# Swapping side chains on a minibinder for D-aminoacyl-tRNA deacylase

The target is bacterial D-aminoacyl-tRNA deacylase.

Target sequence: MKVVLQRVSQASVDVVNELGDLDPTFDLQQIGPGFLLLVGVTDEDGDDEIAWLAHKILRLRVFEDEQGKMNRSIQDIGGEILSVSQFTLFADVRKGNRPSFVGAGKPEHADIMWIKFNEALRSGGVAVREGRFGAHMRVGLVNDGPVTIVIDTADRH

Starting binder: GKKEEIILELPNTREDRELLEPVFEEAYDKAEKAYKEGKLDKVVVEKTNKKGNKAEAVVTKEGLTLFFNSFPIFEASAEELFDQ

A model of the two together, with the target as the first chain:
């Protein structure tokens, strides 16, 4: 399970339908200070990956305290998360492998795991807003920092 | 400096993957062949699907960039592609 985390002062997501217009069935999702997460899921991802990743994100100290030091977590500041699924995070060009998205999980599995991941973040007391799984999405953000962190559960060992 | 809003258009549908994957693979194959022959200058592969969505891959000596509707969605260096 892989996340690209960006610390933001604000972020938003809209869904674009098959005609290129805004999808009227999706209400704009917006956050203030917190994280934009781009989330990729593999077929091997399950509850262990979700628990580890959610815990890591919730406790990550990347917000400044009163002395300007990065000692505060998203929980400490009462920040918000915008979570967006993205299969292109599993683009693979490593030596010996042909470029592909083969590492991306099947849609049904990826959808379930992404929703469970978002609930794990919420259980830590953080508001989580969601894009729409498997949709064209238009994401707006304002970087706060910048702080960009890539976390891959495959690297936890 | 003043912080600006960044706008991303993110591909995610099955059709988006079916559009992007062949463009990515073909661009790599053409560029790898030219690189091995010492002739890599610029490889461009693009495809538009029935809904008007466009995938484009550009490969040079510096690396590969993959685009969805003119937005860069993936980048890799030439070292990552060829010097493994």
């Amino acid at each position: 399970m892989k996340v690209v985390l960006q610390r933001v002062s604000q972020a938003s997501v809209d869904v674009v339908n098959e005609l290129g217009d805004l999808d009227p069935t999706f209400d704009l999702q917006q956050i203030g200070p917190g994280f934009l997460l781009l989330v990729g899921v593999t077929d091997e991802d399950g509850d262990d990956e979700i628990a580890w990743l959610a815990h890591k994100i919730l406790r990550l100290r990347v917000f400044e305290d009163e002395q300007g030091k990065m000692n505060r977590s998203i929980q400490d500041i009462g920040g918000e998360i915008l979570s967006v699924s993205q299969f292109t995070l599993f683009a693979d060009v490593r030596k010996g492998n042909r470029p592909s998205f083969v590492g991306a999980g099947k849609p049904e599995h990826a959808d379930i795991m992404w929703i469970k991941f978002n609930e794990a973040l919420r259980s830590g007391g953080v508001a989580v807003r969601e894009g729409r799984f498997g949709a064209h999405m238009r994401v707006g953000l304002v970087n706060d920092g910048p702080v960009t962190i890539v976390i891959d559960t495959a690297d936890r060992h | 400096g003043k912080k600006e809003e960044i706008i991303l258009e993110l591909p995610n549908t099955r059709e988006d993957r079916e559009l992007l994957e062949p463009v990515f693979e073909e661009a790599y194959d053409k560029a790898e062949k030219a690189y091995k022959e010492g002739k890599l200058d610029k490889v461009v592969v693009e495809k538009t699907n029935k809904k008007g969505n466009k995938a484009e891959a550009v490969v040079t000596k510096e690396g590969l960039t993959l685009f969805f509707n003119s937005f860069p969605i993936f980048e890799a260096s030439a070292e990552e592609l060829f010097d493994q």

All structures and binding outcomes here are computed predictions, not measurements.

## Round 1

In silico, swapping binder Leu8 to Phe and Arg17 to Phe should lower affinity relative to the starting design, our first reference. In that design, Leu8 sits in the first strand, pairing backbones with target Val139 and packing against target Leu141. Arg17, in the first helix, lies against target Phe87 and Phe101. The variant cannot be placed reliably, so either swap could be responsible.

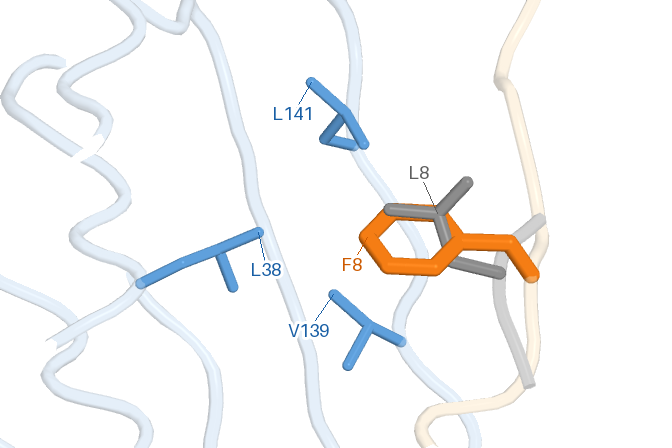
Leu8 to Phe near target Leu38, Val139 and Leu141, with the old side chain gray, the new one orange and target residues blue. The close-ups each come from a single predicted structure, whose polar contacts are dashed; the text goes by what most predictions agree on, which may be fewer bonds.

## Round 2

The way I see it, Phe24 to Ile, Glu80 to Lys, Leu81 to Asn and Gln84 to Ser add up to a predicted loss for binding. Binder Phe24 normally reaches from the first helix to target Val93 and Pro99 through Phe101, while Leu81 also covers Val93. Stripping away that hydrophobic surface may hurt, but there is no trustworthy pose to check.

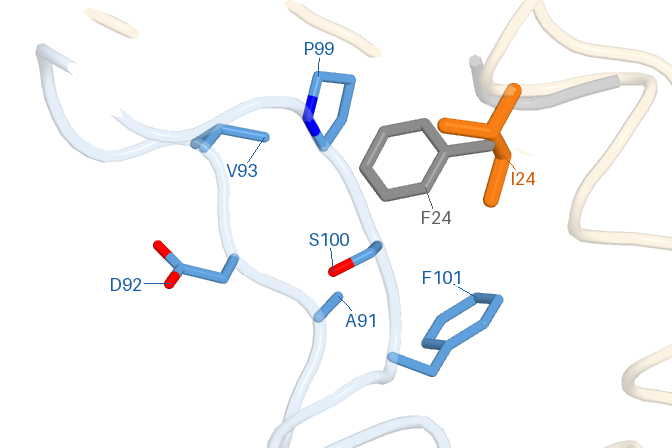
Phe24 to Ile, overlaid on the earlier pose, near target Val93, Pro99 and Phe101.

## Round 3

Arg17 to Ile, Asn53 to Asp, Leu66 to Phe and Gln84 to Ile are together likely neutral for binding, and the reference stays. Binder Ile17 keeps target Phe87 but lets go of target Phe101, which the larger Phe66 now meets. The binder's last residue loses its hold on target Lys95. Gains and losses may simply cancel.

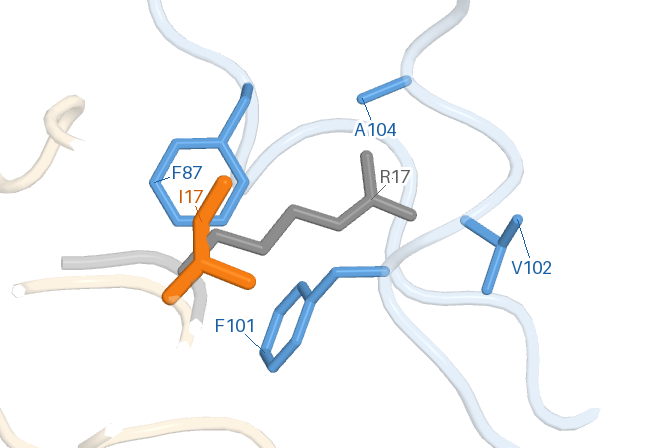
Arg17 to Ile beside target Phe87 and Phe101.

## Round 4

With Arg17 to Gln and Leu20 to Phe, predicted affinity decreases sharply. Both binder positions face target Phe101 from the first helix, and Arg17 also hydrogen-bonds to its backbone. Changing them together may disturb that fit, though no dependable complex emerges to show how.

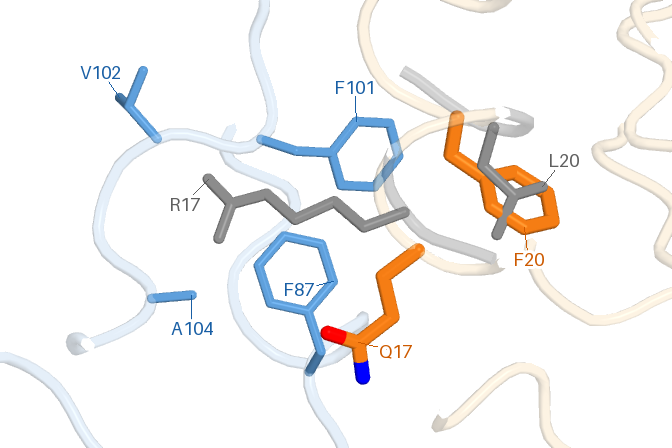
Arg17 to Gln and Leu20 to Phe near target Phe87 and Phe101.

## Round 5

With Leu10 to Val and Glu25 to Gln, engagement with the target likely intensifies, and this becomes the reference. Binder residue 10 keeps its backbone pairing with target Met137, but its packing moves from target Val139 to Val84, Gln86 and Met137. Valine is compact and favors strands, which may suit this spot. On the helix, binder Gln25 hydrogen-bonds to the backbone of target Pro99, which Glu25 only grazed. Its amide can donate a hydrogen bond, as a carboxylate cannot. Either swap could account for the gain.

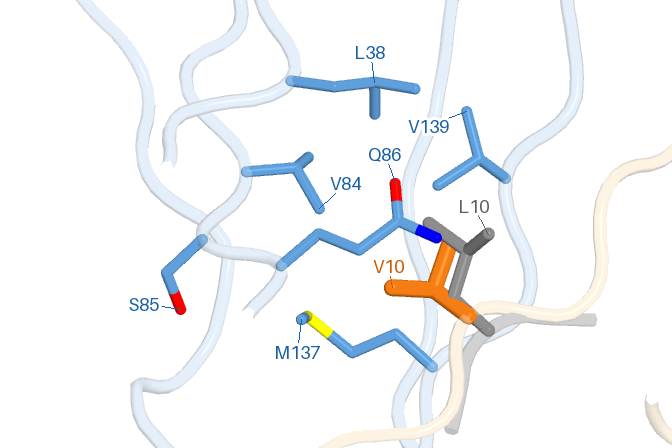
Leu10 to Val among target Val84, Gln86, Met137 and Val139.

## Round 6

Next come Leu20 to Phe and Glu21 to Arg, and modelled binding deteriorates badly. In the reference, both binder residues rest on target Phe101, with Glu21 also touching target Ser100. The variant has no convincing pose. Phe20 appeared in round 4 too, which makes it a suspect, but it had company both times.

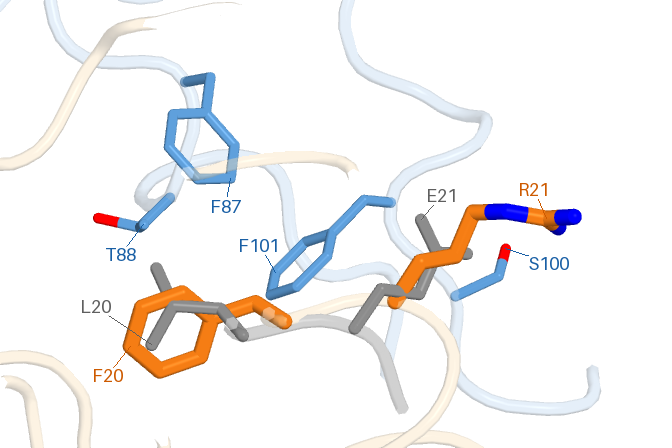
Leu20 to Phe and Glu21 to Arg near target Ser100 and Phe101.

## Round 7

In silico, Leu8 to Ile with Val10 to Phe should lower affinity. Both side chains point toward the target from the binder's pairing strand. My guess is that a ring crowds the space Val10 fills beside target Val84 and Met137, or that isoleucine fits target Leu141 less well. The placement is too uncertain to decide.

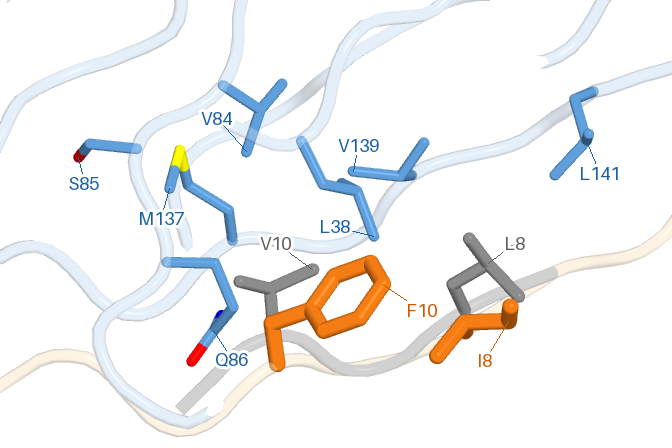
Val10 to Phe and Leu8 to Ile near target Val84, Met137, Val139 and Leu141.

## Round 8

I read Arg17 to Met plus Tyr28 to Val as a predicted loss for binding, with no reliable pose. Methionine cannot reproduce the side-chain hydrogen bond from binder Arg17 to target Phe101, and valine has less reach than Tyr28 toward target Pro99. Round 3 tolerated losing the arginine, so I lean toward blaming the missing ring, tentatively.

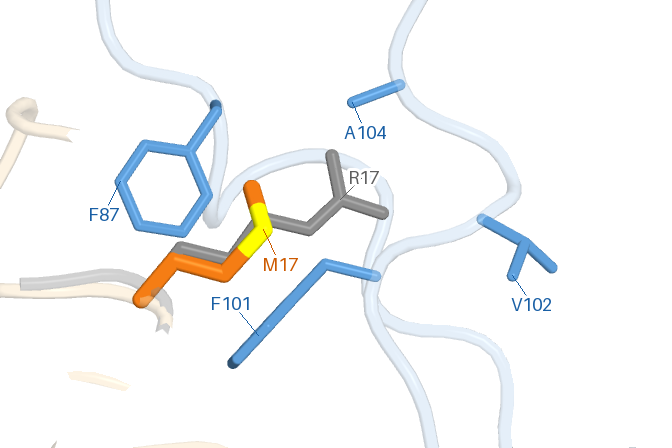
Arg17 to Met beside target Phe87 and Phe101.

## Round 9

Lys3 to Tyr, Glu5 to Asn, Val10 to Leu and Phe24 to Met are, as a set, likely detrimental to binding. Binder Tyr3 picks up target Val142 and Asp144. However, Leu10 returns to target Val139, abandoning the spot by Val84 and Gln86, and Met24 misses target Ala91. Binder Asn12 also loses its hydrogen bond to target Phe87. Those central contacts seem to outweigh additions near the terminus.

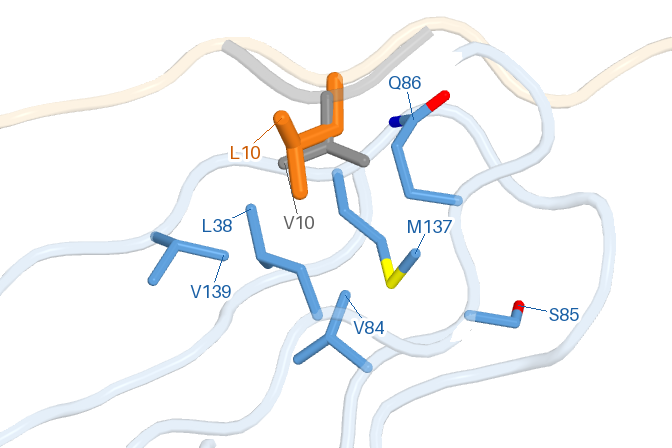
Val10 to Leu among target Val84, Gln86, Met137 and Val139.

## Round 10

As a result of Ile73 to Thr and Ala76 to Arg, both in the binder's fifth strand, computed affinity decreases. Thr73 adds hydrogen bonds to target Gln86 and Thr88, while Arg76 merely brushes target Ala91. Meanwhile, binder Asn12 loses its bonds to the backbones of target Phe87 and Ala135. The new polar contacts may come at the expense of better ones.

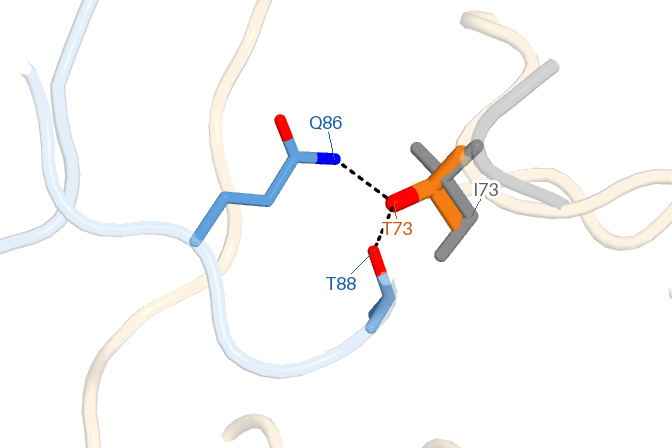
Ile73 to Thr beside target Gln86 and Thr88.

## Round 11

With Glu9 to Asp and Ile73 to Val, engagement likely remains steady, and the reference is unchanged. Binder Asp9 retains the hydrogen bond to target His136 and the salt bridge to target Arg138, and Val73 still sits against target Thr88. Each shorter side chain preserves the original chemistry, which is apparently enough.

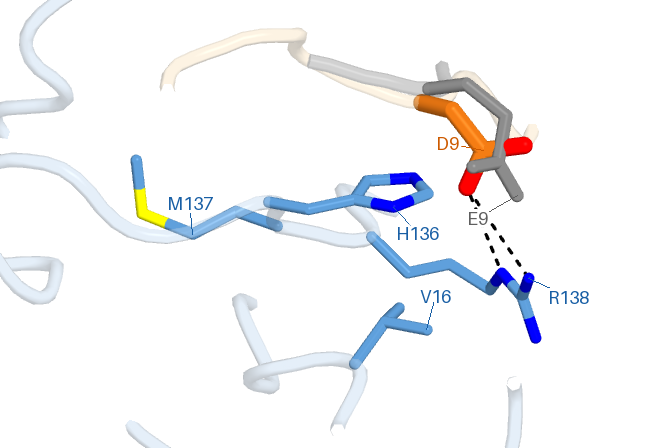
Glu9 to Asp near target His136 and Arg138.

## Round 12

For Ile6 to Val, Leu20 to Tyr, Lys51 to Tyr and Ser70 to Gly, predicted binding improves greatly, and all four carry forward. Binder Val6 holds target Leu141 as before, and position 70 has no lasting contact either way. Tyr20 spans target Thr88 and Phe101, where leucine met only Phe101. In a binder loop, Tyr51 adds target Leu19 to the existing Glu18 contact.

The broader coverage by the tyrosines is a plausible cause, though neither is isolated. Both Phe20 variants fared badly, so ring size alone cannot be the story. The hydroxyl or the accompanying swaps may make the difference.

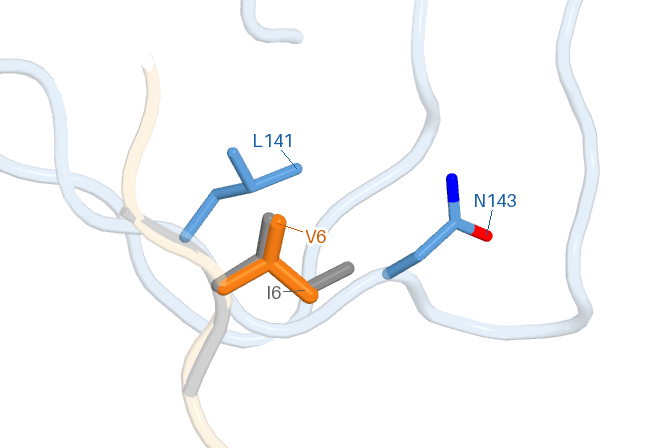
Ile6 to Val beside target Leu141 and Asn143.

## Round 13

In silico, Glu5 to Gln and Asp29 to Leu should raise affinity, giving a new reference. The swapped residues don't explain it: binder Gln5 only skims target Gly140 through Val142, and Leu29 gives up a salt bridge to target Arg98. Elsewhere, binder Asn12, Phe24 and Gln25 gain packing on target Phe87, Ala91 and Pro99, respectively, so the binder may settle in more closely.

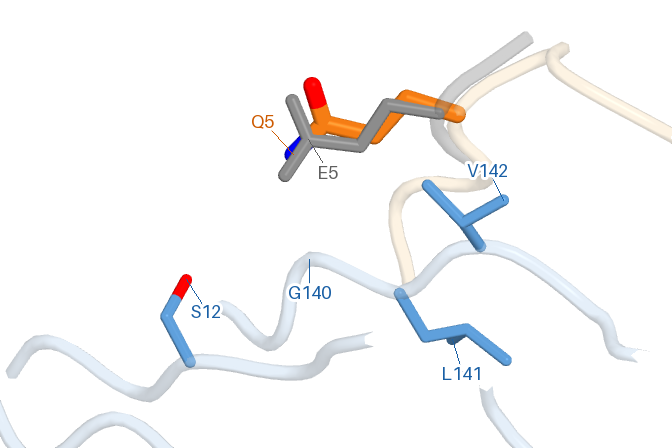
Glu5 to Gln near target Gly140, Leu141 and Val142.

## Round 14

As I see it, Leu8 to Phe with Phe24 to Met is an expected loss for binding. Binder Phe8 touches more of the target, adding Leu36 and Leu38, but Met24 drops target Ala91 and Ser100. The salt bridge from binder Glu9 to target Arg138 disappears, as does the bond from binder Asn12 to target Phe87. The bulkier ring may be nudging the strand, or methionine may be an inadequate substitute on the helix.

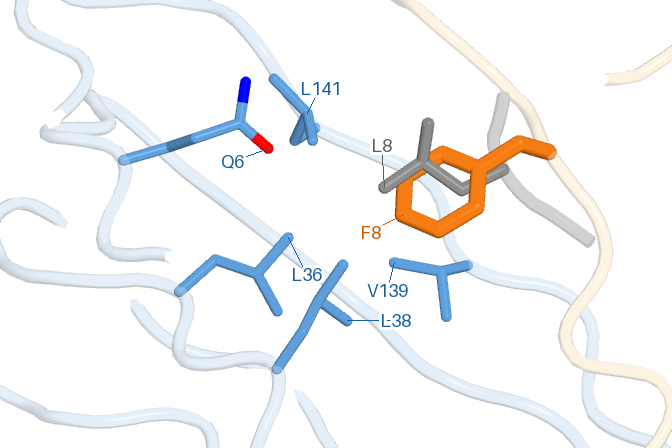
Leu8 to Phe among target Leu36, Leu38, Val139 and Leu141.

## Round 15

Val10 to Gly with Gln25 to Ser is likely very detrimental to binding, and yields no credible pose. Both positions from round 5 shrink. Glycine leaves nothing to pack against target Val84 and Met137 and tends to loosen strands, while serine is probably too short to reach target Pro99.

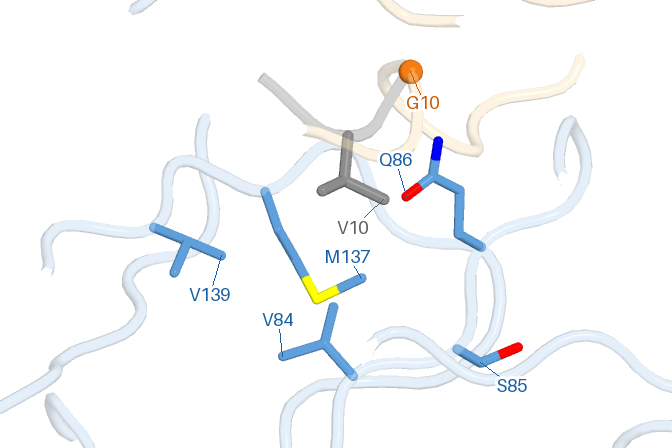
Val10 to Gly, overlaid on the earlier pose, near target Val84, Gln86 and Met137.

## Round 16

After Ile7 to Phe, Leu8 to Asp, Glu9 to Tyr and Tyr28 to Met, predicted affinity falls steeply. No pose is dependable, but the chemistry suggests reasons. Binder Asp8 brings a charge to hydrophobic target Leu141, Tyr9 cannot form a salt bridge with target Arg138, and Met28 removes the ring covering target Val93 and Pro99.

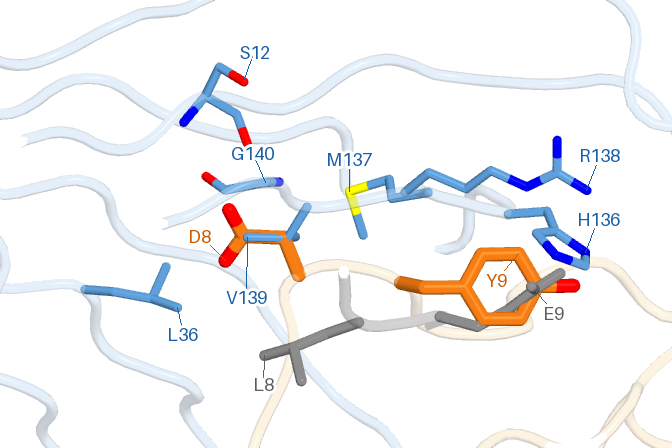
Leu8 to Asp and Glu9 to Tyr, overlaid on the earlier pose, near target His136, Arg138 and Val139.

## Round 17

With Lys2 to Leu and Gln5 to Thr, engagement likely fades dramatically. These binder residues had only glancing contact around target Gly140 to Asn143, and their replacements make no consistent contact. Such small local losses don't explain so large a drop.

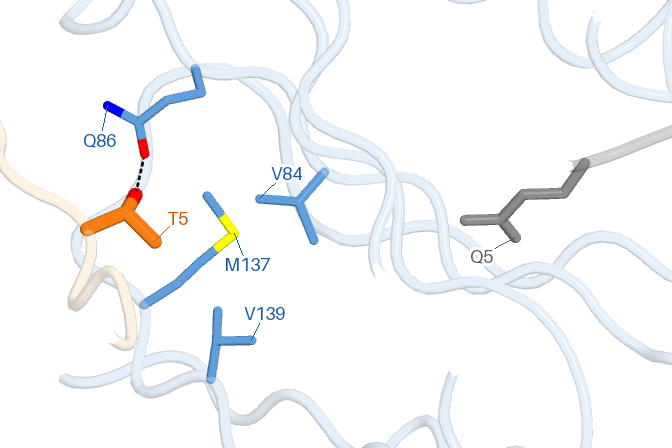
Gln5 to Thr, with the old binder overlaid on the new pose and target Val84, Gln86, Met137 and Val139 drawn.

## What the target wants

The best design is the one from round 13, predicted to bind far better than the start, with a confidently modelled interface. It carries Gln5, Val6, Val10, Tyr20, Gln25, Leu29, Tyr51 and Gly70.

Final binder: GKKEQVILEVPNTREDRELYEPVFQEAYLKAEKAYKEGKLDKVVVEKTNKYGNKAEAVVTKEGLTLFFNGFPIFEASAEELFDQ

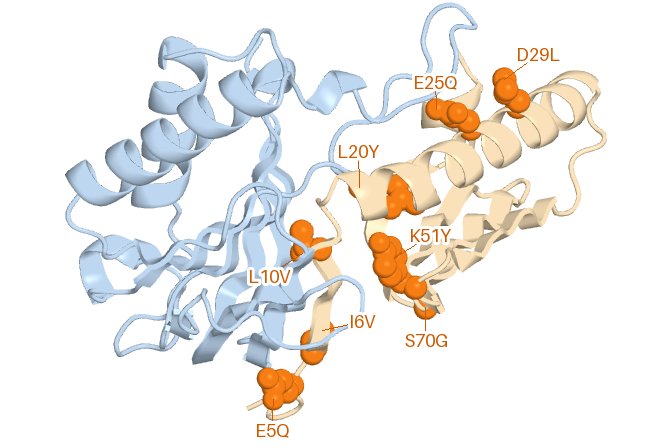
The final complex, with the target pale blue, the binder pale orange and side chains that differ from the start as orange spheres.

The predictions favor a binder strand that pairs with target Met137, Val139 and Leu141. It works best with a branched hydrophobic residue at position 6, leucine at 8, valine at 10 and an acid at 9 facing target His136 and Arg138. Just beyond it, binder Asn12 should keep its hydrogen bonds to the backbones of target Ser85 and Phe87.

They also favor a helix that covers target Phe101 and its neighboring loops, using Tyr20, Phe24 and Tyr28, with Gln25 bonding to target Pro99. Binder Phe74 supports that patch, and Tyr51 covers target Glu18 and Leu19.

The things to avoid are bulk or charge at binder position 8, larger residues or glycine at 10, phenylalanine at 20, losing the rings at 24 and 28, and assuming the N-terminus is free to change. Since every swap came with others, these are patterns across variants, not proven single-residue effects.